The target is a lipocalin-like domain-containing protein from Streptomyces, and the sequence used may be a single domain of it. Its site is a face of β-strands with neighboring loops, where a 70-residue minibinder lays its first and third helices.

Target sequence: MSKQRWVGTVLLSLSMGLVSGCLGSPEPQAEHVTRSDLVGEWHAGGMCDSSVRLEEDGSARVSRWPTALNDKGRIAQRKNGTGTWMLETFQGKQELKVKLGKTFETVLLRQSDGRLMLLQIPGDDPDNSIGCRFMRVHEPS

Starting binder: GEYRLLFYRKRAENAAAEFFDENGPDASFEEFKKFFLELQKKNPDKFPPEMIEFALKIRPYLKELYLRLR

The target's strands present greasy M86, F90, F104 and L108 among charged E88, E95, K97 and K99, and a loop from I121 to P126 carries the acids D124 and D125. All structures and binding changes here are computed from modelled interfaces, with nothing measured. Each round makes substitutions in the working design, the best binder so far, and is compared with it.

## Round 1

I58L and L65Y alter helix 3, where I58 rests on target F90 and L65 on target K97 and F104. The variant ranks lower and is dropped. Y65 keeps both partners, but L58 only grazes F90, and binder E13 and R68 lose packing. The bulkier tyrosine may disturb its neighbors.

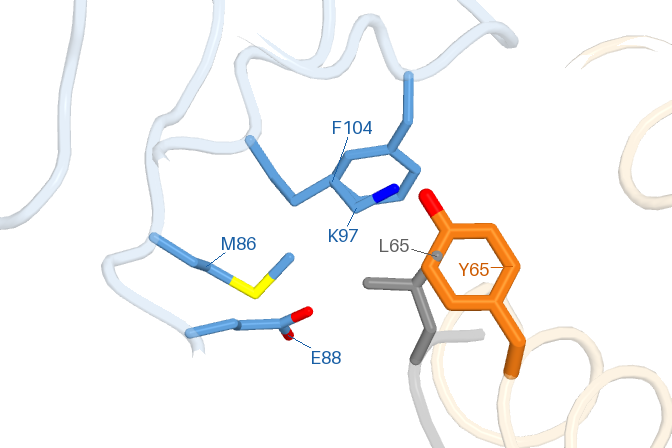
L65Y beside target M86, E88, K97 and F104, with the old side chain gray, the new one orange and target residues blue. The close-ups each come from a single predicted structure, whose polar contacts are dashed; the text counts only contacts that most of the models share.

## Round 2

G1L replaces a glycine that brushes target D127, and F7W a helix 1 ring lying against target I121 and G123 through P126. Predicted affinity falls. L1 hardly reaches P126, while W7 holds only D124 and P126, perhaps because the larger indole fits this loop poorly.

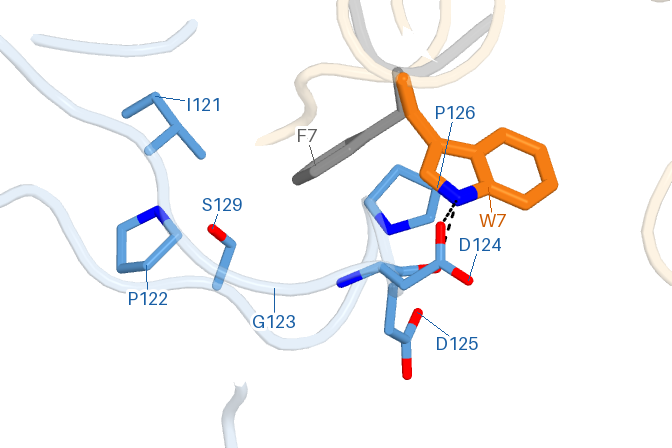
F7W at the target loop from I121 to P126.

## Round 3

R9V removes an arginine that lies on target F90 and pairs with E95, close to the like-charged K97. L65E replaces the leucine on target K97 and F104. The pair is predicted to bind far more weakly. V9 keeps only F90. E65 forms a salt bridge with K97 but sits near target E88, so repulsion and the cost of burying an acid may outweigh that gain.

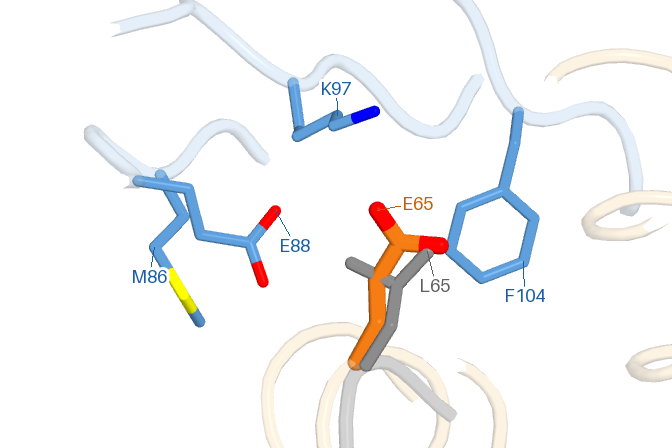
L65E among target M86, E88, K97 and F104.

## Round 4

E2K, R11K and R68K introduce lysines. E2 has no lasting contact, R11 binds the backbone and side chain of target D124, and R68 touches target M86 and pairs with E88. Predicted affinity is about level, and the working design stays. K68 does what arginine did, and K2 reaches target G24. K11 and binder K46 both release D124, suggesting those bonds are dispensable or their loss is offset.

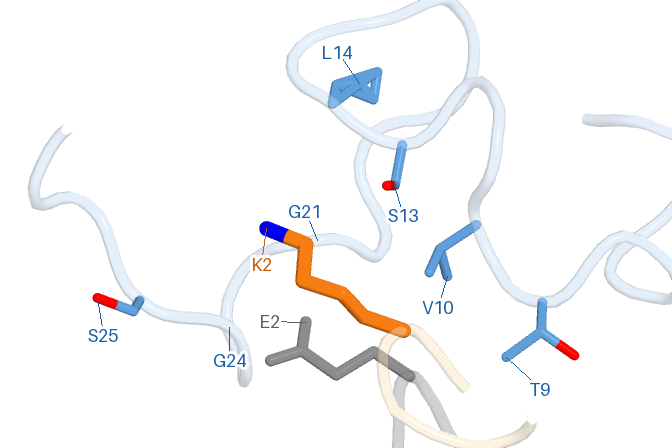
E2K near target G21, G24 and S25, with the old binder overlaid on the new pose.

## Round 5

F7V shrinks the ring on the target's I121–P126 loop. N14T replaces an asparagine that touches target T103 and hydrogen-bonds to the F104 backbone. By the model, this variant is less likely to bind. V7 retains just D124 and P126, and T14 seems too short to reach the strand's backbone. Binder K46 and L69 also lose polar contacts.

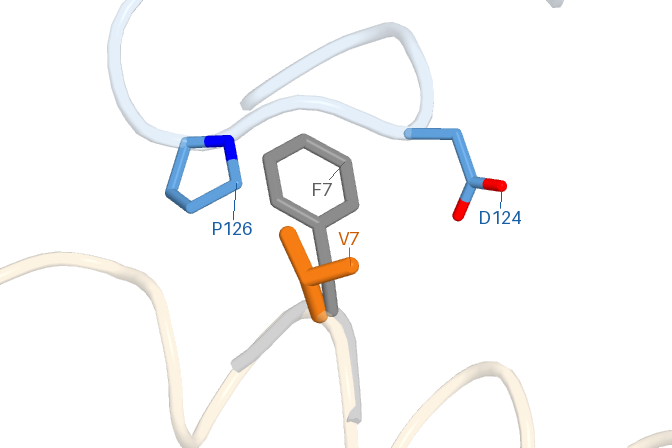
F7V beside target D124 and P126, with the old binder overlaid.

## Round 6

L65Y returns, now with L69M. L65 covers target K97 and F104, while L69 touches target M86 and F104 and bonds to K99 through its backbone. The result ranks lower. Y65 bonds to the F104 backbone but leaves K97, and M69 trades M86 for K102. Binder N14 loses its own bond to F104, so the tyrosine may simply be displacing it.

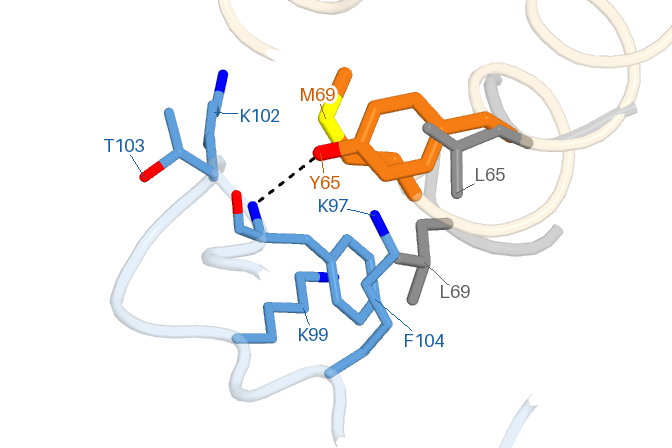
L69M and L65Y near target K97, K99 and F104, with the old binder overlaid.

## Round 7

Y3F, L6F and R68K come together. Y3 touches target I121, L6 lies on target T106, L108 and I121, and R68 meets target M86 and E88. Predicted affinity rises, and this becomes the working design. F3 moves onto target L23 and P126, while F6 and K68 keep their predecessors' partners. Better nonpolar packing by helix 1 is a plausible cause, though no substitution is tested alone.

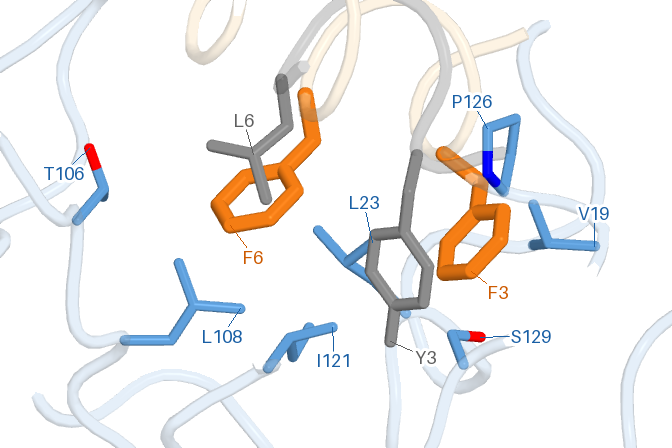
Y3F and L6F against target L23, T106, L108, I121 and P126.

## Round 8

F3Y restores a hydroxyl to the ring on target L23 and P126. E13G removes a salt bridge to target K97, and D21E lengthens a residue that skims target K102. Binding is predicted to be weaker. The pose shifts, Y3 takes up L23, I121 and S129, E21 has no stable partner, and binder A17 leaves target F104. Besides losing the charge pair, glycine probably loosens the helix.

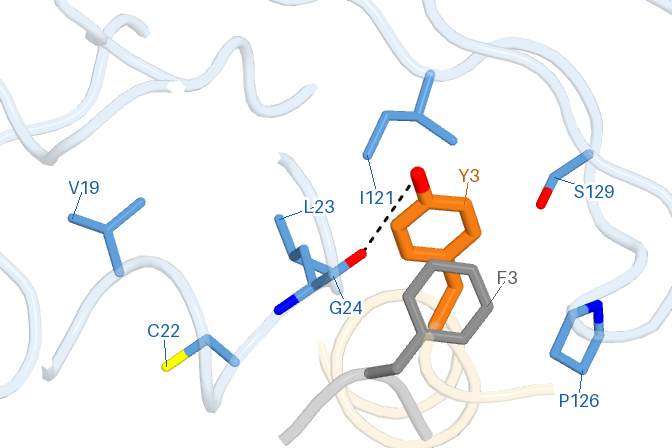
F3Y near target L23, I121, P126 and S129.

## Round 9

The substitutions are K10T, A17I and K68I. K10 bonds to the backbone of target I121 and G123 and touches D124, A17 sits on target F104, and K68 meets target M86 and E88. The variant ranks far lower. T10 lets go of the loop, and I68 keeps M86 but cannot pair with E88. I17 still touches F104, and its bulk may help explain why the pose shifts and binder L65 loses K97 and F104.

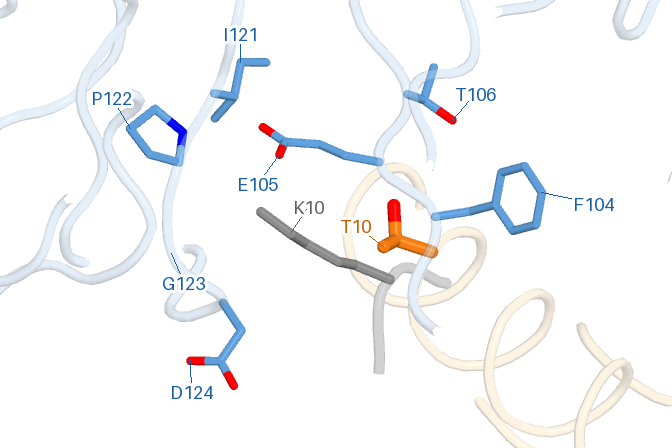
K10T near target F104, I121, G123 and D124.

## Round 10

F3V trims the side chain on target L23 and P126, and E13Y replaces the acid paired with target K97. Predicted affinity drops. V3 keeps both partners, and Y13 packs against K97 and F104. It also hydrogen-bonds to K97, but binder Y61 loses its bond there, so giving up the salt bridge may bring little in return.

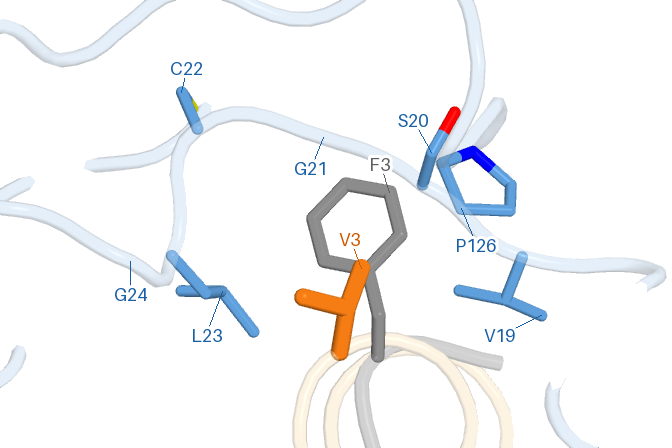
F3V beside target L23 and P126.

## Round 11

F6I and Y61T each remove a ring. F6 covers target T106, L108 and I121, while Y61 lies on target F90 and bonds to K97. The model makes this design much less likely to bind. I6 scarcely meets L108, and T61 scarcely meets F90. These shorter, β-branched residues apparently cannot span the gap to the strands.

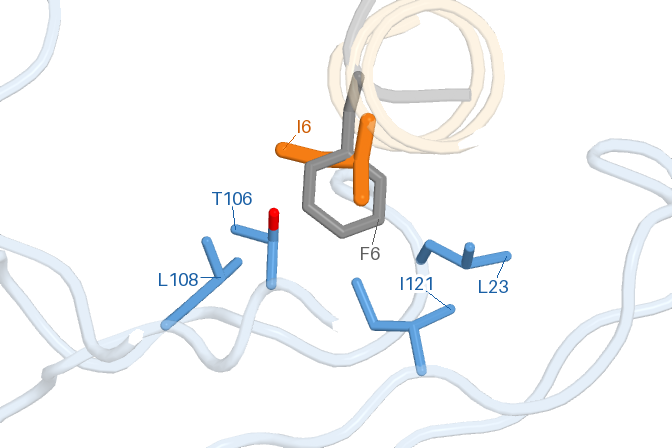
F6I facing target T106, L108 and I121.

## Round 12

Y61L and K68L put leucines in helix 3, where Y61 contacts target F90 and K97, and K68 contacts target M86 and E88. The design is predicted to bind more weakly. Packing on F90 and M86 survives, but the bonds to K97 and E88 go. Nonpolar contact alone seems insufficient on this partly charged surface.

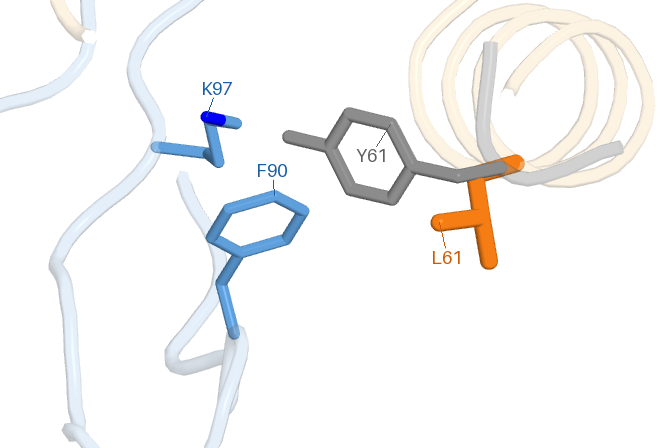
Y61L beside target F90 and K97.

## Round 13

E13N neutralizes the partner of target K97, and L65E puts an acid where leucine covers target K97 and F104. Predicted affinity falls sharply. The salt bridge passes to E65, which loses leucine's packing and again lies near target E88, while N13 merely touches F104. Both designs with E65 fare badly, suggesting this is a poor place from which to pair with K97.

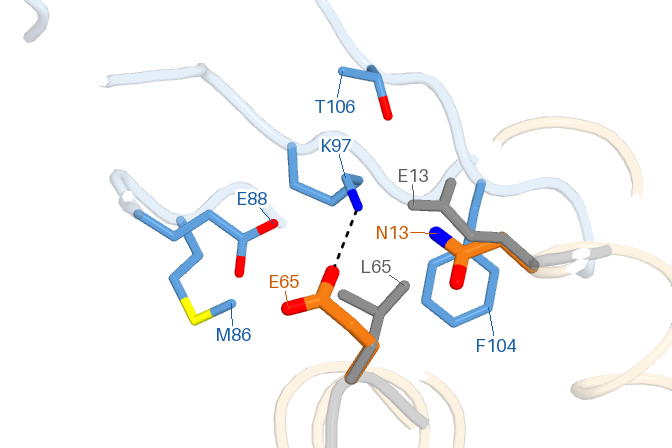
L65E and E13N around target E88, K97 and F104.

## Round 14

F3L changes the ring on target L23 and P126. R9Q changes the arginine that touches target F90 and pairs with E95 near K97. The variant ranks higher and is carried forward. L3 settles on target I121 and P126. Q9 keeps F90 and hydrogen-bonds to E95, probably preserving arginine's useful contacts without its repulsion from K97. Either substitution could account for the gain.

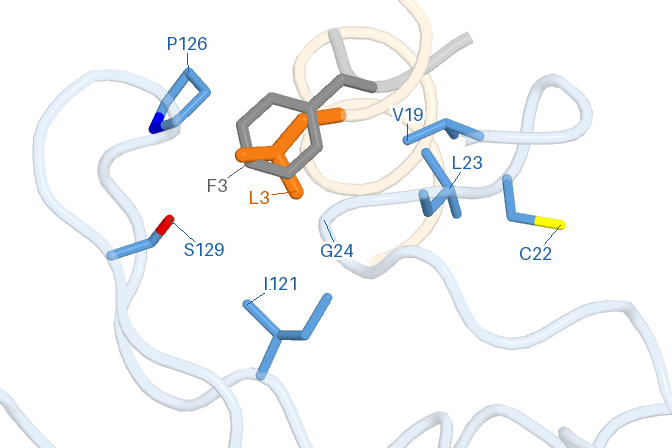
F3L among target L23, I121 and P126.

## Round 15

F7L and L69F swap residue types. F7 now spans target I121, G123 through P126, and S129. L69 touches target M86, K97 and F104, with a backbone bond to K99. Tighter binding is predicted, so the working design takes both. L7 keeps only D124, D125 and P126, but F69 spreads across T84, W85, M86, K97, K99 and F104. That broader coverage of the strands is the likelier source of the gain.

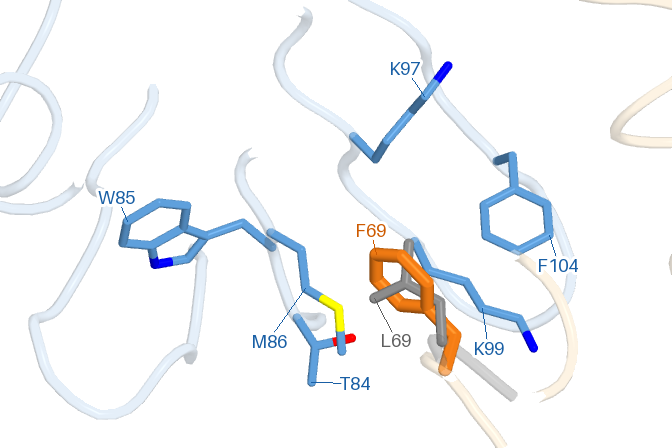
L69F over target T84, W85, M86, K97, K99 and F104.

## Round 16

L3Y replaces the leucine now on target L23, I121 and P126, and F69L shrinks the ring lying between target M86, K99 and F104. The design ranks much lower. Y3 exchanges L23 for G24 and S129. L69 gives up T84, W85 and K99, consistent with the ring filling space that leucine leaves empty, though Y3 may share the cost.

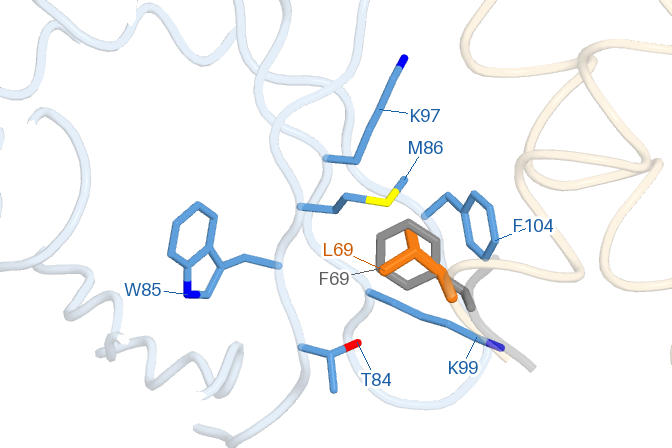
F69L facing target T84, W85, M86 and F104.

## Round 17

L3R, F6Y and F69L alter the residues on target L23, I121 and P126, on target T106, L108 and I121, and on the strands around target M86, respectively. Far weaker binding is predicted. R3 abandons its nonpolar partners for S129, and L69 packs only on M86 and F104. Y6 keeps its packing and adds a bond to the T106 backbone, so the other substitutions look more responsible.

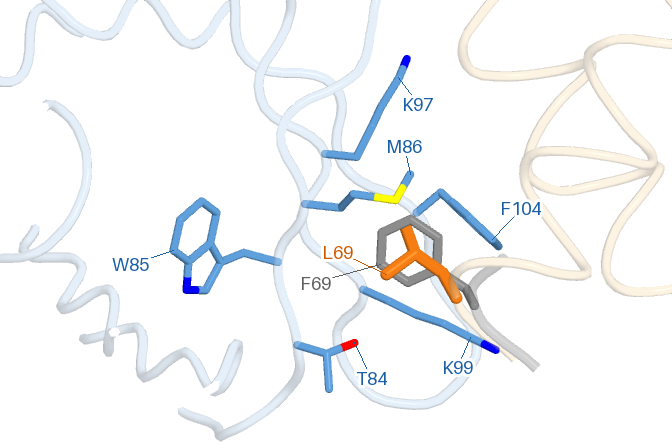
F69L near target M86, K97, K99 and F104.

## Round 18

L7Y and F69W enlarge the residues on target D124 through P126 and on the strands around target M86. Predicted affinity drops steeply. Y7 adds I121 and G123, and W69 adds V98, while binder L65 loses target K97. Crowding is possible, but the contacts do not explain so large a fall.

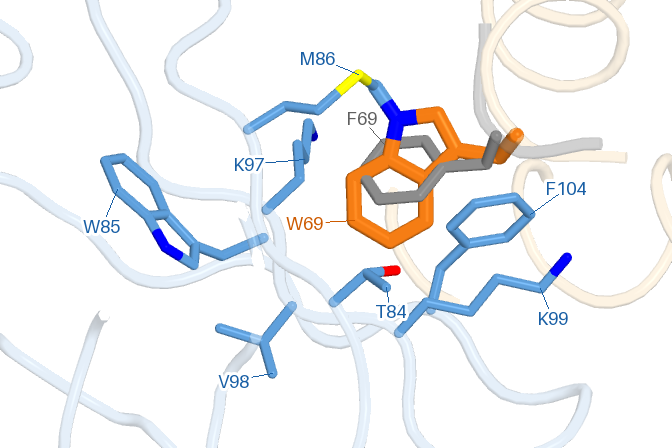
F69W against target W85, M86, K97, V98 and F104.

## Round 19

Q9Y replaces the glutamine on target F90 and E95, and A17V enlarges the alanine on target F104. This variant is far less likely to bind, by the model. Y9 adds T106 packing and a K97 hydrogen bond, and V17 stays on F104, so the contacts offer no clear reason. As with I17, a branched side chain may be too bulky here.

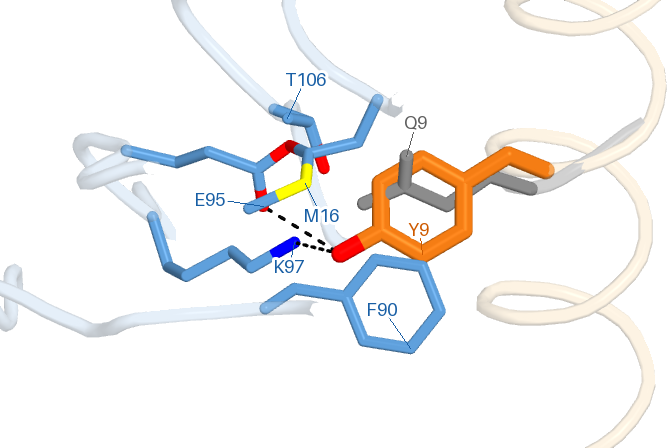
Q9Y near target F90, E95, K97 and T106, with the old binder overlaid.

## What the target wants

The best design comes from round 15 and carries Y3L, L6F, F7L, R9Q, R68K and L69F. It ranks far above the start, with a confidently predicted interface.

Final binder: GELRLFLYQKRAENAAAEFFDENGPDASFEEFKKFFLELQKKNPDKFPPEMIEFALKIRPYLKELYLKFR

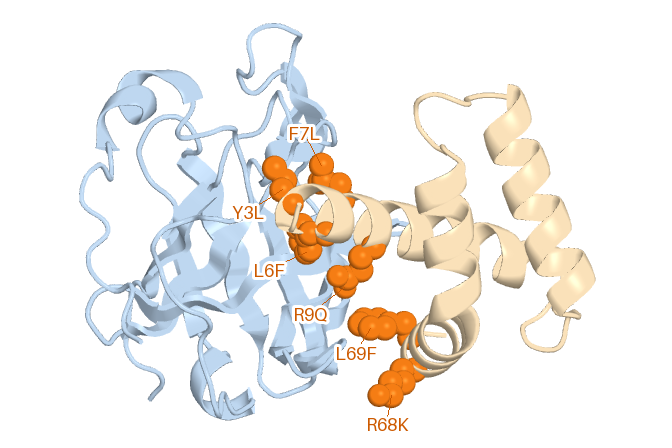
The final complex, with the target pale blue, the binder pale orange and side chains that differ from the start as orange spheres.

Substitutions always came in groups, so the preferences at single positions are inferences. On helix 1, the predictions favor nonpolar L3, F6 and L7 against target L23, L108, I121 and P126. On helix 3, they favor F69 across the strands around target M86 and F104, L65 on target K97 and F104, and F54, I58 and Y61 on target F90.

Around that packing, they favor polar partners: neutral Q9 for target E95, E13 and the Y61 hydroxyl for target K97, and a positive charge at position 68 for target E88. Binder K10 and N14 reach the target's backbone at I121 and F104.

The predictions argue against an acid or tyrosine at binder position 65, arginine or tyrosine at 3, tryptophan at 7 or 69, and β-branched residues at 6, 17 or 61. Larger side chains often add contacts yet rank lower, so the model appears to favor a close fit that preserves neighboring bonds.